# Mutating a nanobody against a Thermofilum winged helix protein

The target is a winged helix DNA-binding domain-containing protein from Thermofilum.

Target sequence: MHKTNDVAYLLRNLNSELFNSKRFMIVSLLYIFGKMKLSELRKILDLSWGDLDTHIKKLVEQGYVELWKEPGEKKVLETVAYLTEKGRQEYEKLYDVLRAISSQIETK

Starting nanobody, numbered sequentially along the chain: QVQLVESGGGLVQPRGSLRLSCAASGFTFSSTAMSWYRQAPGKEREMVSTINKDGNLTNYSDSVKGRFTISRDNAKNTVYLHMNSLKPEDTAVYYCNARIPKQDPWGQGTQVTVSS

The predicted pose of the binder on its target:
């Protein structure tokens, strides 16, 4: 439920942790496609492992993403990421703010 | 309890076409993103394509872009892979996968062989 069309209020309410370009892409993939292996995220987004690790760590620290170990190929565990309920809700709030701001584009 | 049953594989000529199907049960299919993976002999299993719950957003590996189309029918709890312009390098066992947090369900797969 949007309480205002005040532009300053909308901008101040952007979630800065999710409104980072790489974290937004990561969370968008998890929202759209569900859980993903870190190796899959890295390939799709063309990130270094260091960049991916940095951004995943921040998302985990905020409680937006959880990590899980799954059996992978060659009997090695693989790390899989998925959105928490908190992460899903924060992503949807961010998207609502962005949609409200972008309404100037969707004329006619 | 999650069950995934792939079908539709077979032997085809180069530049031929196949449609793979994956019947799913034991989870809420219409709320779950689905993927196709493949594994060629001696190679790691690789993602081929992924589709969101509503069927309107997709991703493809570079090796299949423009040739393969993923789709789903939520009324039938089924995900499909239409494969066109097949090449010998597409030879693999194809698996569907349900992208459920904290679970890793796999079916038996379906063999696709493209003659050289």
């Amino acid at each position: 439920m949007h309480k205002t069309n005040d532009v300053a209020y909308l901008l101040r309410n952007l979630n800065s942790e999710l409104f980072n370009s790489k974290r937004f892409m990561i969370v968008s993939l998890l929202y759209i496609f569900g859980k993903m292996k870190l190796s899959e995220l890295r390939k799709i987004l063309d990130l270094s492992w260091g960049d991916l690790d940095t951004h995943i760590k921040k998302l985990v620290e905020q409680g937006y993403v959880e990590l899980w170990k799954e059996p992978g190929e060659k009997k090695v565990l693989e790390t899989v990421a998925y959105l928490t309920e908190k992460g899903r809700q924060e992503y949807e709030k961010l998207y609502d703010v962005l949609r409200a701001i972008s309404s100037q584009i969707e004329t006619k | 309890q999650v069950q995934l049953v792939e079908s539709g594989g077979g032997l085809v000529q180069p530049r031929g076409s196949l449609r793979l199907s994956c019947a799913a049960s034991g989870f809420t299919f219409s709320s779950t993103a689905m993927s196709w993976y493949r594994q060629a002999p001696g190679k790691e299993r690789e993602m081929v394509s992924t589709i969101n719950k509503d069927g309107n957003l997709t991703n493809y590996s570079d090796s299949v872009k423009g040739r393969f189309t993923i789709s789903r029918d939520n009324a039938k709890n089924t995900v499909y892979l239409h494969m066109n312009s097949l090449k010998p390098e597409d030879t693999a066992v194809y698996y569907c996968n349900a992208r459920i947090p904290k679970q890793d369900p796999w079916g038996q797969g379906t063999q696709v062989t493209v003659s050289s």

Every structure and binding outcome here comes from computational prediction, so read them as informed guesses rather than measurements.

## A98R and P101A

The first variant changes two residues in the binder's CDR3: A98, which only grazes the target's K35, and P101, which rests against the target's Y82. Introduced together, A98R and P101A are a large setback for predicted binding.

The variant has no reliable pose, so there are no new contacts to read. Arginine may be too big for the site, or the loop may need proline's rigidity, but the pair cannot tell us which. The starting design remains the reference, the best design so far.

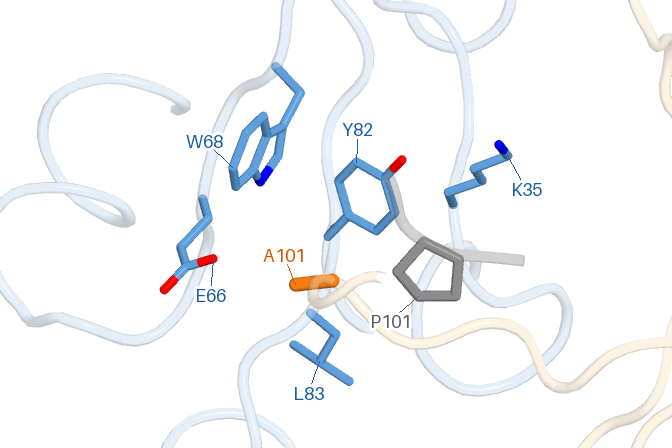
P101A near the target's K35, W68 and Y82, with the old side chain in gray, the new one in orange and target residues in blue. In every panel, a dashed line is a polar contact in that particular model; the description keeps to bonds found in a majority of the models.

## T50A and D104Y

The binder's T50, in CDR2, lies against the target's F33. Its D104, in CDR3, touches the target's E70, putting two negative charges close together. Relative to the reference, the variant with T50A and D104Y is predicted to bind better.

A50 still touches F33, although the binder's N52 no longer does, and Y104 lies against both E70 and the target's P71. Relief of charge repulsion is a plausible reason, but either mutation could be responsible. Both carry forward into the new reference.

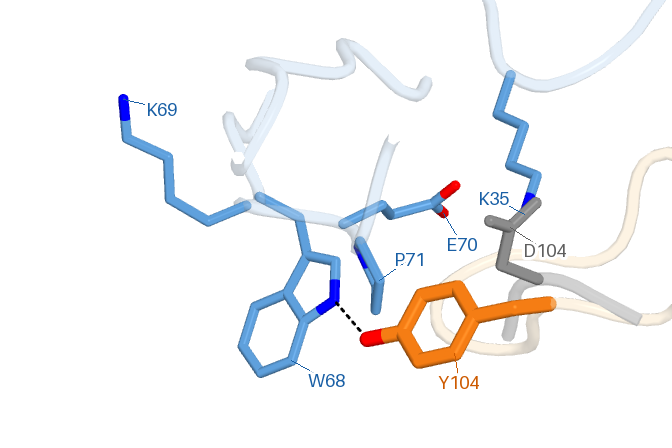
D104Y beside the target's E70 and P71.

## I51L and Y104I

I51 in CDR2 hardly reaches the target's F33, while Y104 covers the target's E70 and P71. Prediction places I51L with Y104I about level with the reference.

L51 is just as peripheral, and I104 gives up both tyrosine contacts, only brushing the target's K35. Neighboring CDR3 residues trade partners: P101 takes over from K102 against the target's W68, and Q103 meets E70. These shifts may offset the loss, or the two mutations may cancel. Neither is kept.

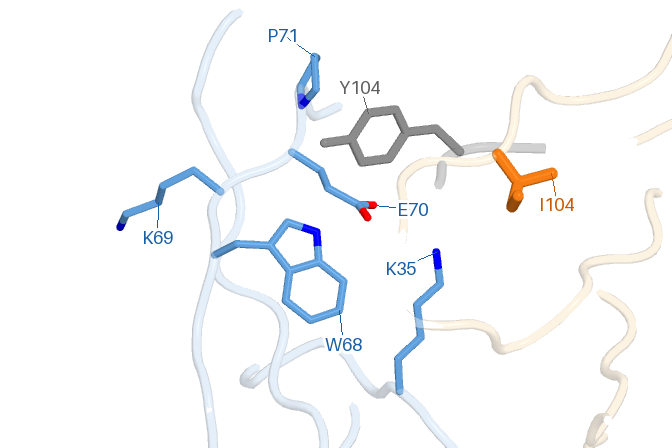
Y104I with the target's K35, E70 and P71.

## T58W

T58, in CDR2, makes only glancing contact with the target's F33. The T58W change decreases the binder's predicted affinity.

Despite its size, tryptophan gets no more purchase on F33. The one new interaction is elsewhere, a hydrogen bond from the binder's Y104 to the backbone of the target's K69. The contacts do not explain the decline, and threonine stays.

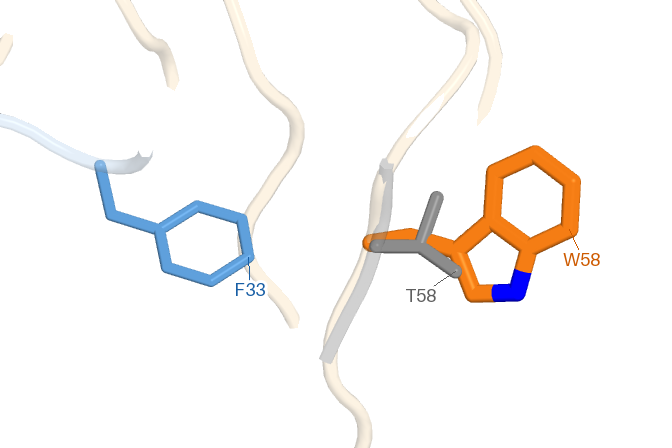
T58W and the target's F33.

## N59Y

Next door, N59 sits against the target's F33 and I44, two hydrophobic helix residues. What N59Y does to modelled binding is strengthen it.

Tyrosine touches the same pair, while the binder's R99 stops leaning on the target's K35. A broad aromatic ring probably covers this nonpolar patch better than a small amide that prefers water. N59Y joins the reference.

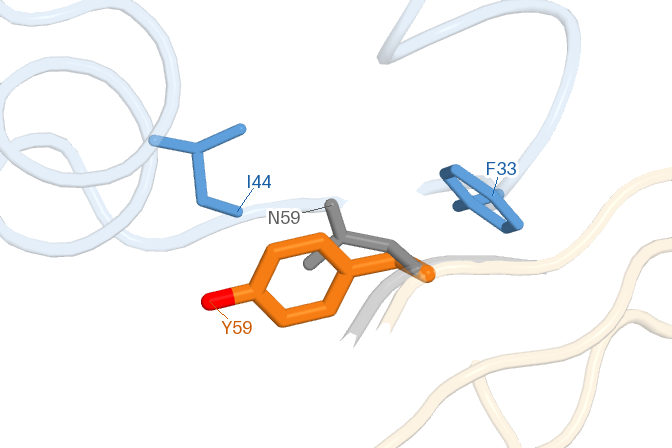
N59Y against the target's F33 and I44.

## Y104S

Back in CDR3, Y104 still rests on the target's E70 and P71. Introduce Y104S and what you get is an improvement in predicted binding.

Serine touches only E70, and the binder's R99 settles back against the target's K35. The ring is evidently dispensable. A small, uncharged residue may let the loop seat more comfortably without restoring aspartate's repulsion. This variant becomes the reference.

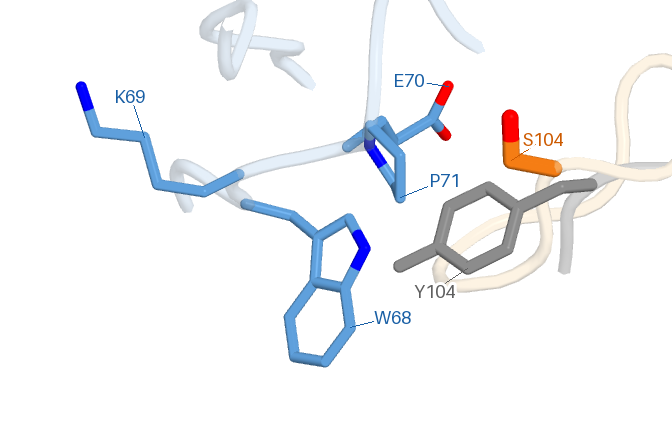
Y104S near the target's E70 and P71.

## Y59N

This mutation returns position 59, where tyrosine spans the target's F33 and I44, to its starting residue. Introduced into the current binder, Y59N is a setback for predicted binding.

Asparagine now reaches only F33. The binder's S104 also loses the target's E70, and a new salt bridge from the binder's K102 to the target's E66 apparently does not compensate. The case for covering the hydrophobic patch holds in both backgrounds, and Y59 stays.

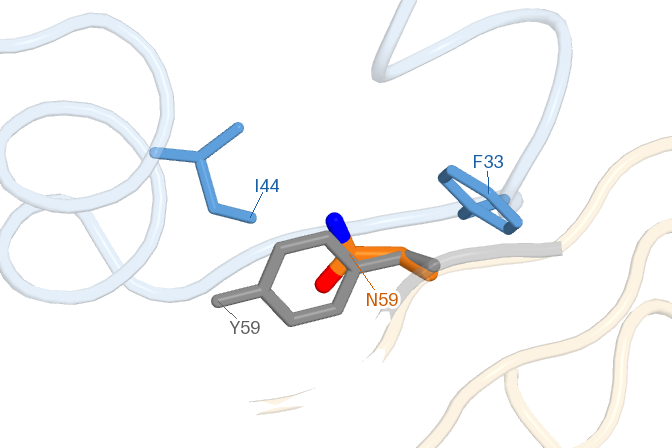
Y59N beside the target's F33 and I44.

## A50T

Another reversion puts threonine back at position 50, where alanine touches the target's F33. Relative to the reference, A50T is expected to bind worse.

T50 still meets F33, and the binder's N52 regains contact with it. However, the binder's R99 no longer lies against that ring, and framework residue Y37 loses its packing against the target's E40. Threonine's branched, polar side chain may fit awkwardly here. This single change shows that alanine is favored in its own right, so it stays.

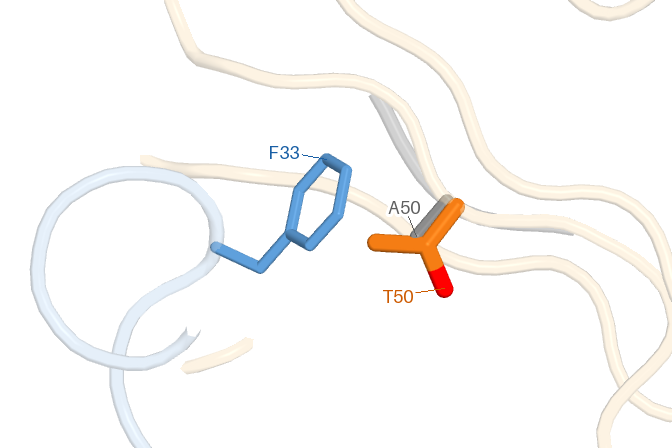
A50T next to the target's F33.

## A33S and S104K

The binder's A33, in CDR1, rests on the target's F33, and its S104 touches the target's E70. Prediction places A33S with S104K far below the reference.

The contacts look encouraging: both old ones persist, S33 adds a hydrogen bond to the backbone of the target's I32, and K104 adds one to the backbone of the target's P71. They do not explain the drop. Burying a hydroxyl or pinning down a long lysine could be costly, but neither mutation can be singled out. Both are discarded.

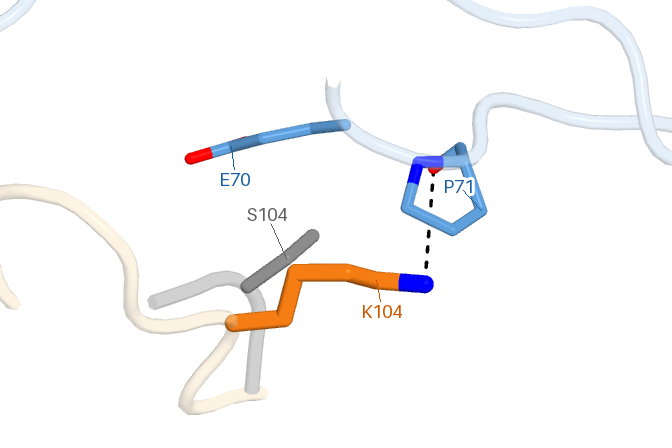
S104K with the target's E70 and P71.

## A50Y

A50 offers the target's F33 just a methyl group, and this variant swaps it for an aromatic ring. The A50Y change sharply decreases predicted affinity.

Tyrosine touches F33, reaches the target's M36 and hydrogen bonds to its E40. Meanwhile, two hydrogen bonds disappear: one from the binder's R99 to the backbone of F33, and one from the backbone of its R45 to the target's E73. The rigid ring probably makes its own contacts by displacing others. Alanine remains.

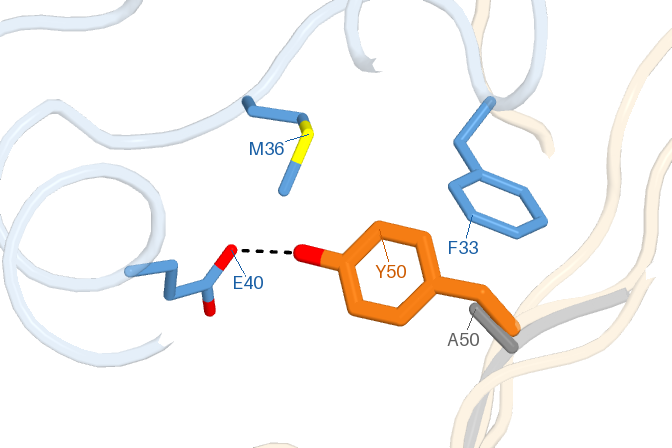
A50Y among the target's F33, M36 and E40.

## R99E

R99 in CDR3 does several jobs. It lies against the target's F33 and K35, hydrogen bonds to the backbone of both, and forms a salt bridge with the target's E40. What R99E does to modelled binding is weaken it severely.

Only the packing on K35 survives. Glutamate cannot donate those hydrogen bonds, and its charge likely repels E40. Elsewhere, the binder's E44 ends up near the target's E78, another pair of like charges. The reference is unchanged.

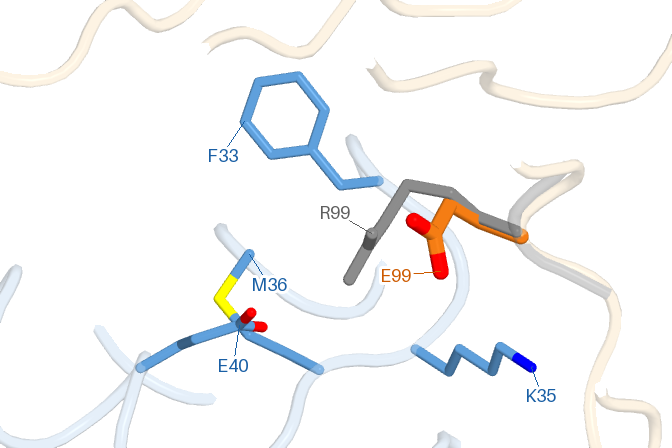
R99E with the target's F33, K35 and E40.

## R99Y

Tyrosine is next to replace arginine in its network with the target's F33, K35 and E40. Introduce R99Y and you get a decline in predicted binding.

The ring stays against F33 and K35, but the backbone hydrogen bonds and salt bridge are gone. The binder's Y59 also loses F33, and K102 trades its side-chain contacts with the target's Y82 for a backbone hydrogen bond. Packing alone seems unable to replace arginine's polar interactions, so R99 stays.

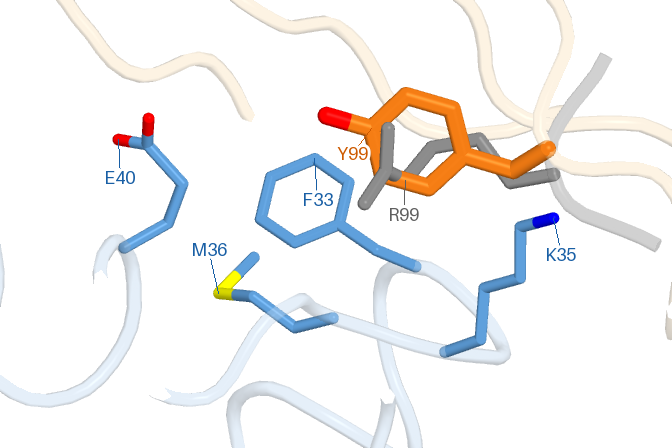
R99Y near the target's F33, K35 and E40.

## R99K

Lysine keeps the positive charge with which R99 pairs with the target's E40, next to F33 and K35. Introduced into this binder, R99K is a setback for predicted binding.

K99 retains only the packing on K35, with no salt bridge or backbone hydrogen bonds. Charge is apparently not enough. Arginine's longer reach and flat guanidinium group probably let it engage several partners at once, and it is retained.

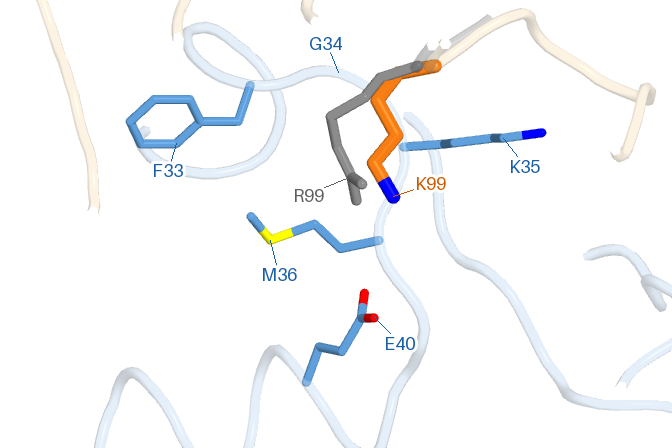
R99K beside the target's F33, K35 and E40.

## Q103N

Q103 in CDR3 hydrogen bonds through its backbone to the target's K35. Relative to the reference, Q103N, one methylene shorter, is predicted to bind worse.

N103 loses that bond and only skims the target's E70. The binder's R99 also loses its bond to the target's F33 backbone, and K102 lets go of the target's Y82. Since asparagine has the same backbone atoms, the likely cause is a change in loop shape. Glutamine stays.

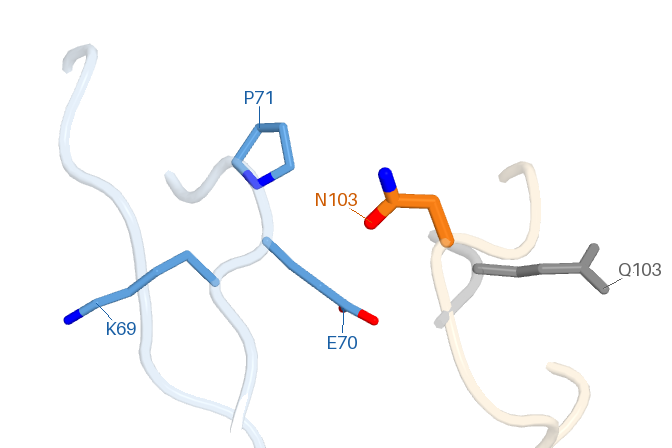
Q103N near the target's K69, E70 and P71.

## A50M

This variant puts a long, flexible side chain where A50 meets the target's F33. Prediction places A50M roughly level with the reference.

Methionine touches F33 and extends to the target's M36, while the binder's R99 loses its packing on F33. Size alone therefore cannot explain this position. An unbranched, nonpolar chain can probably bend to fit where threonine and tyrosine cannot. With no clear gain, alanine is kept.

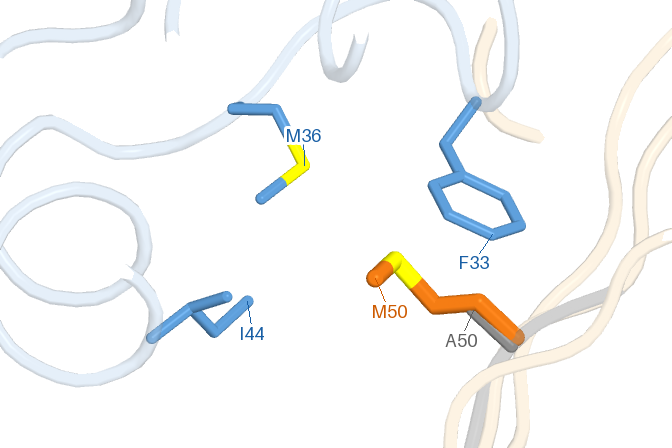
A50M with the target's F33, M36 and I44.

## R99I

Isoleucine brings a purely hydrophobic side chain to the spot where R99 engages the target's F33, K35 and E40. The R99I change greatly decreases computed affinity.

I99 still lies against F33 and K35 but makes none of arginine's polar interactions, and the binder's S104 loses the target's E70. Isoleucine may leave the nearby polar groups short of partners, though the contacts do not show why it fares worse than tyrosine. It is not carried forward.

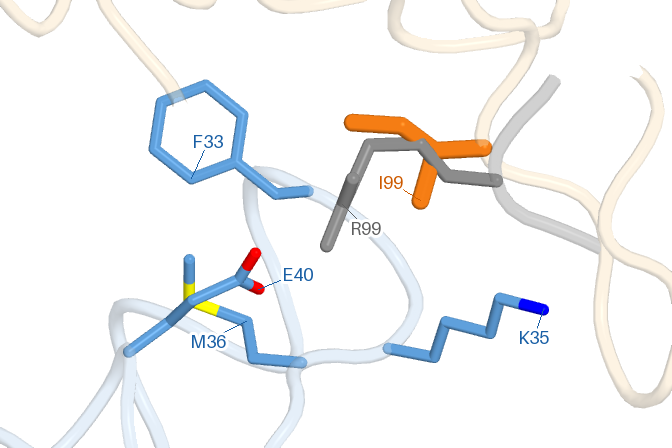
R99I among the target's F33, K35 and E40.

## Y59D

Here aspartate replaces the tyrosine lying across the target's F33 and I44. What Y59D does to predicted binding is weaken it substantially.

D59 touches F33 but misses I44. The binder's R99 also slips off the F33 ring, and S104 loses the target's E70. Aspartate is short like asparagine, and the added cost of holding a charge against a hydrophobic surface probably explains its larger decline. Y59 stays.

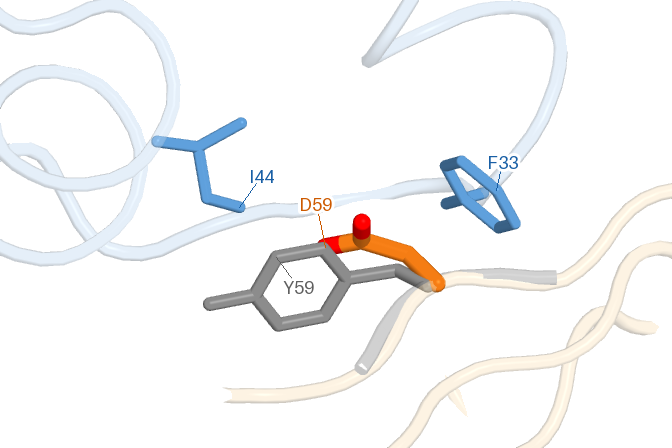
Y59D beside the target's F33 and I44.

## The final design

The best design is the reference established by Y104S. It differs from the start by T50A, N59Y and D104S, has a confidently modelled interface, and is predicted to bind far better.

Final sequence: QVQLVESGGGLVQPRGSLRLSCAASGFTFSSTAMSWYRQAPGKEREMVSAINKDGNLTYYSDSVKGRFTISRDNAKNTVYLHMNSLKPEDTAVYYCNARIPKQSPWGQGTQVTVSS

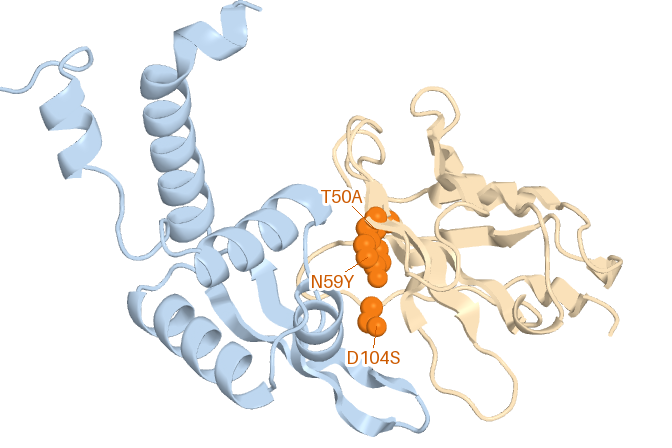
The whole final complex, with the target in pale blue, the binder in pale orange and the side chains that differ from the start as orange spheres.

## What this target wants

The predictions favor nonpolar cover for the target's I32, F33 and I44. The binder's A33, A50 and Y59 surround F33, while N52 and L57 meet I32. Position 59 does best with tyrosine, worse with asparagine and much worse with aspartate. Position 50 favors alanine and tolerates methionine, but not threonine or tyrosine.

At binder position 99, the predictions favor arginine, which links the target's E40 to the backbone of its F33 and K35. Glutamate, tyrosine, lysine and isoleucine all fall short. The rest of CDR3 seems to depend on its shape, with the I100 and Q103 backbones bonding to K35, P101 resting on the target's Y82, and K102 against both Y82 and W68. Beside the target's E70, position 104 is best served by small, neutral serine. Framework residues complete the interface, with Y37 bonding to E40, and Q39 and R45 to the target's E73, though none was mutated.

The predictions argue against shortening Q103 to asparagine, placing tryptophan at position 58, or combining A98R with P101A or A33S with S104K. More broadly, they discourage putting acidic side chains on the hydrophobic patch or next to the target's glutamates, and gaining new contacts at the expense of the network around R99.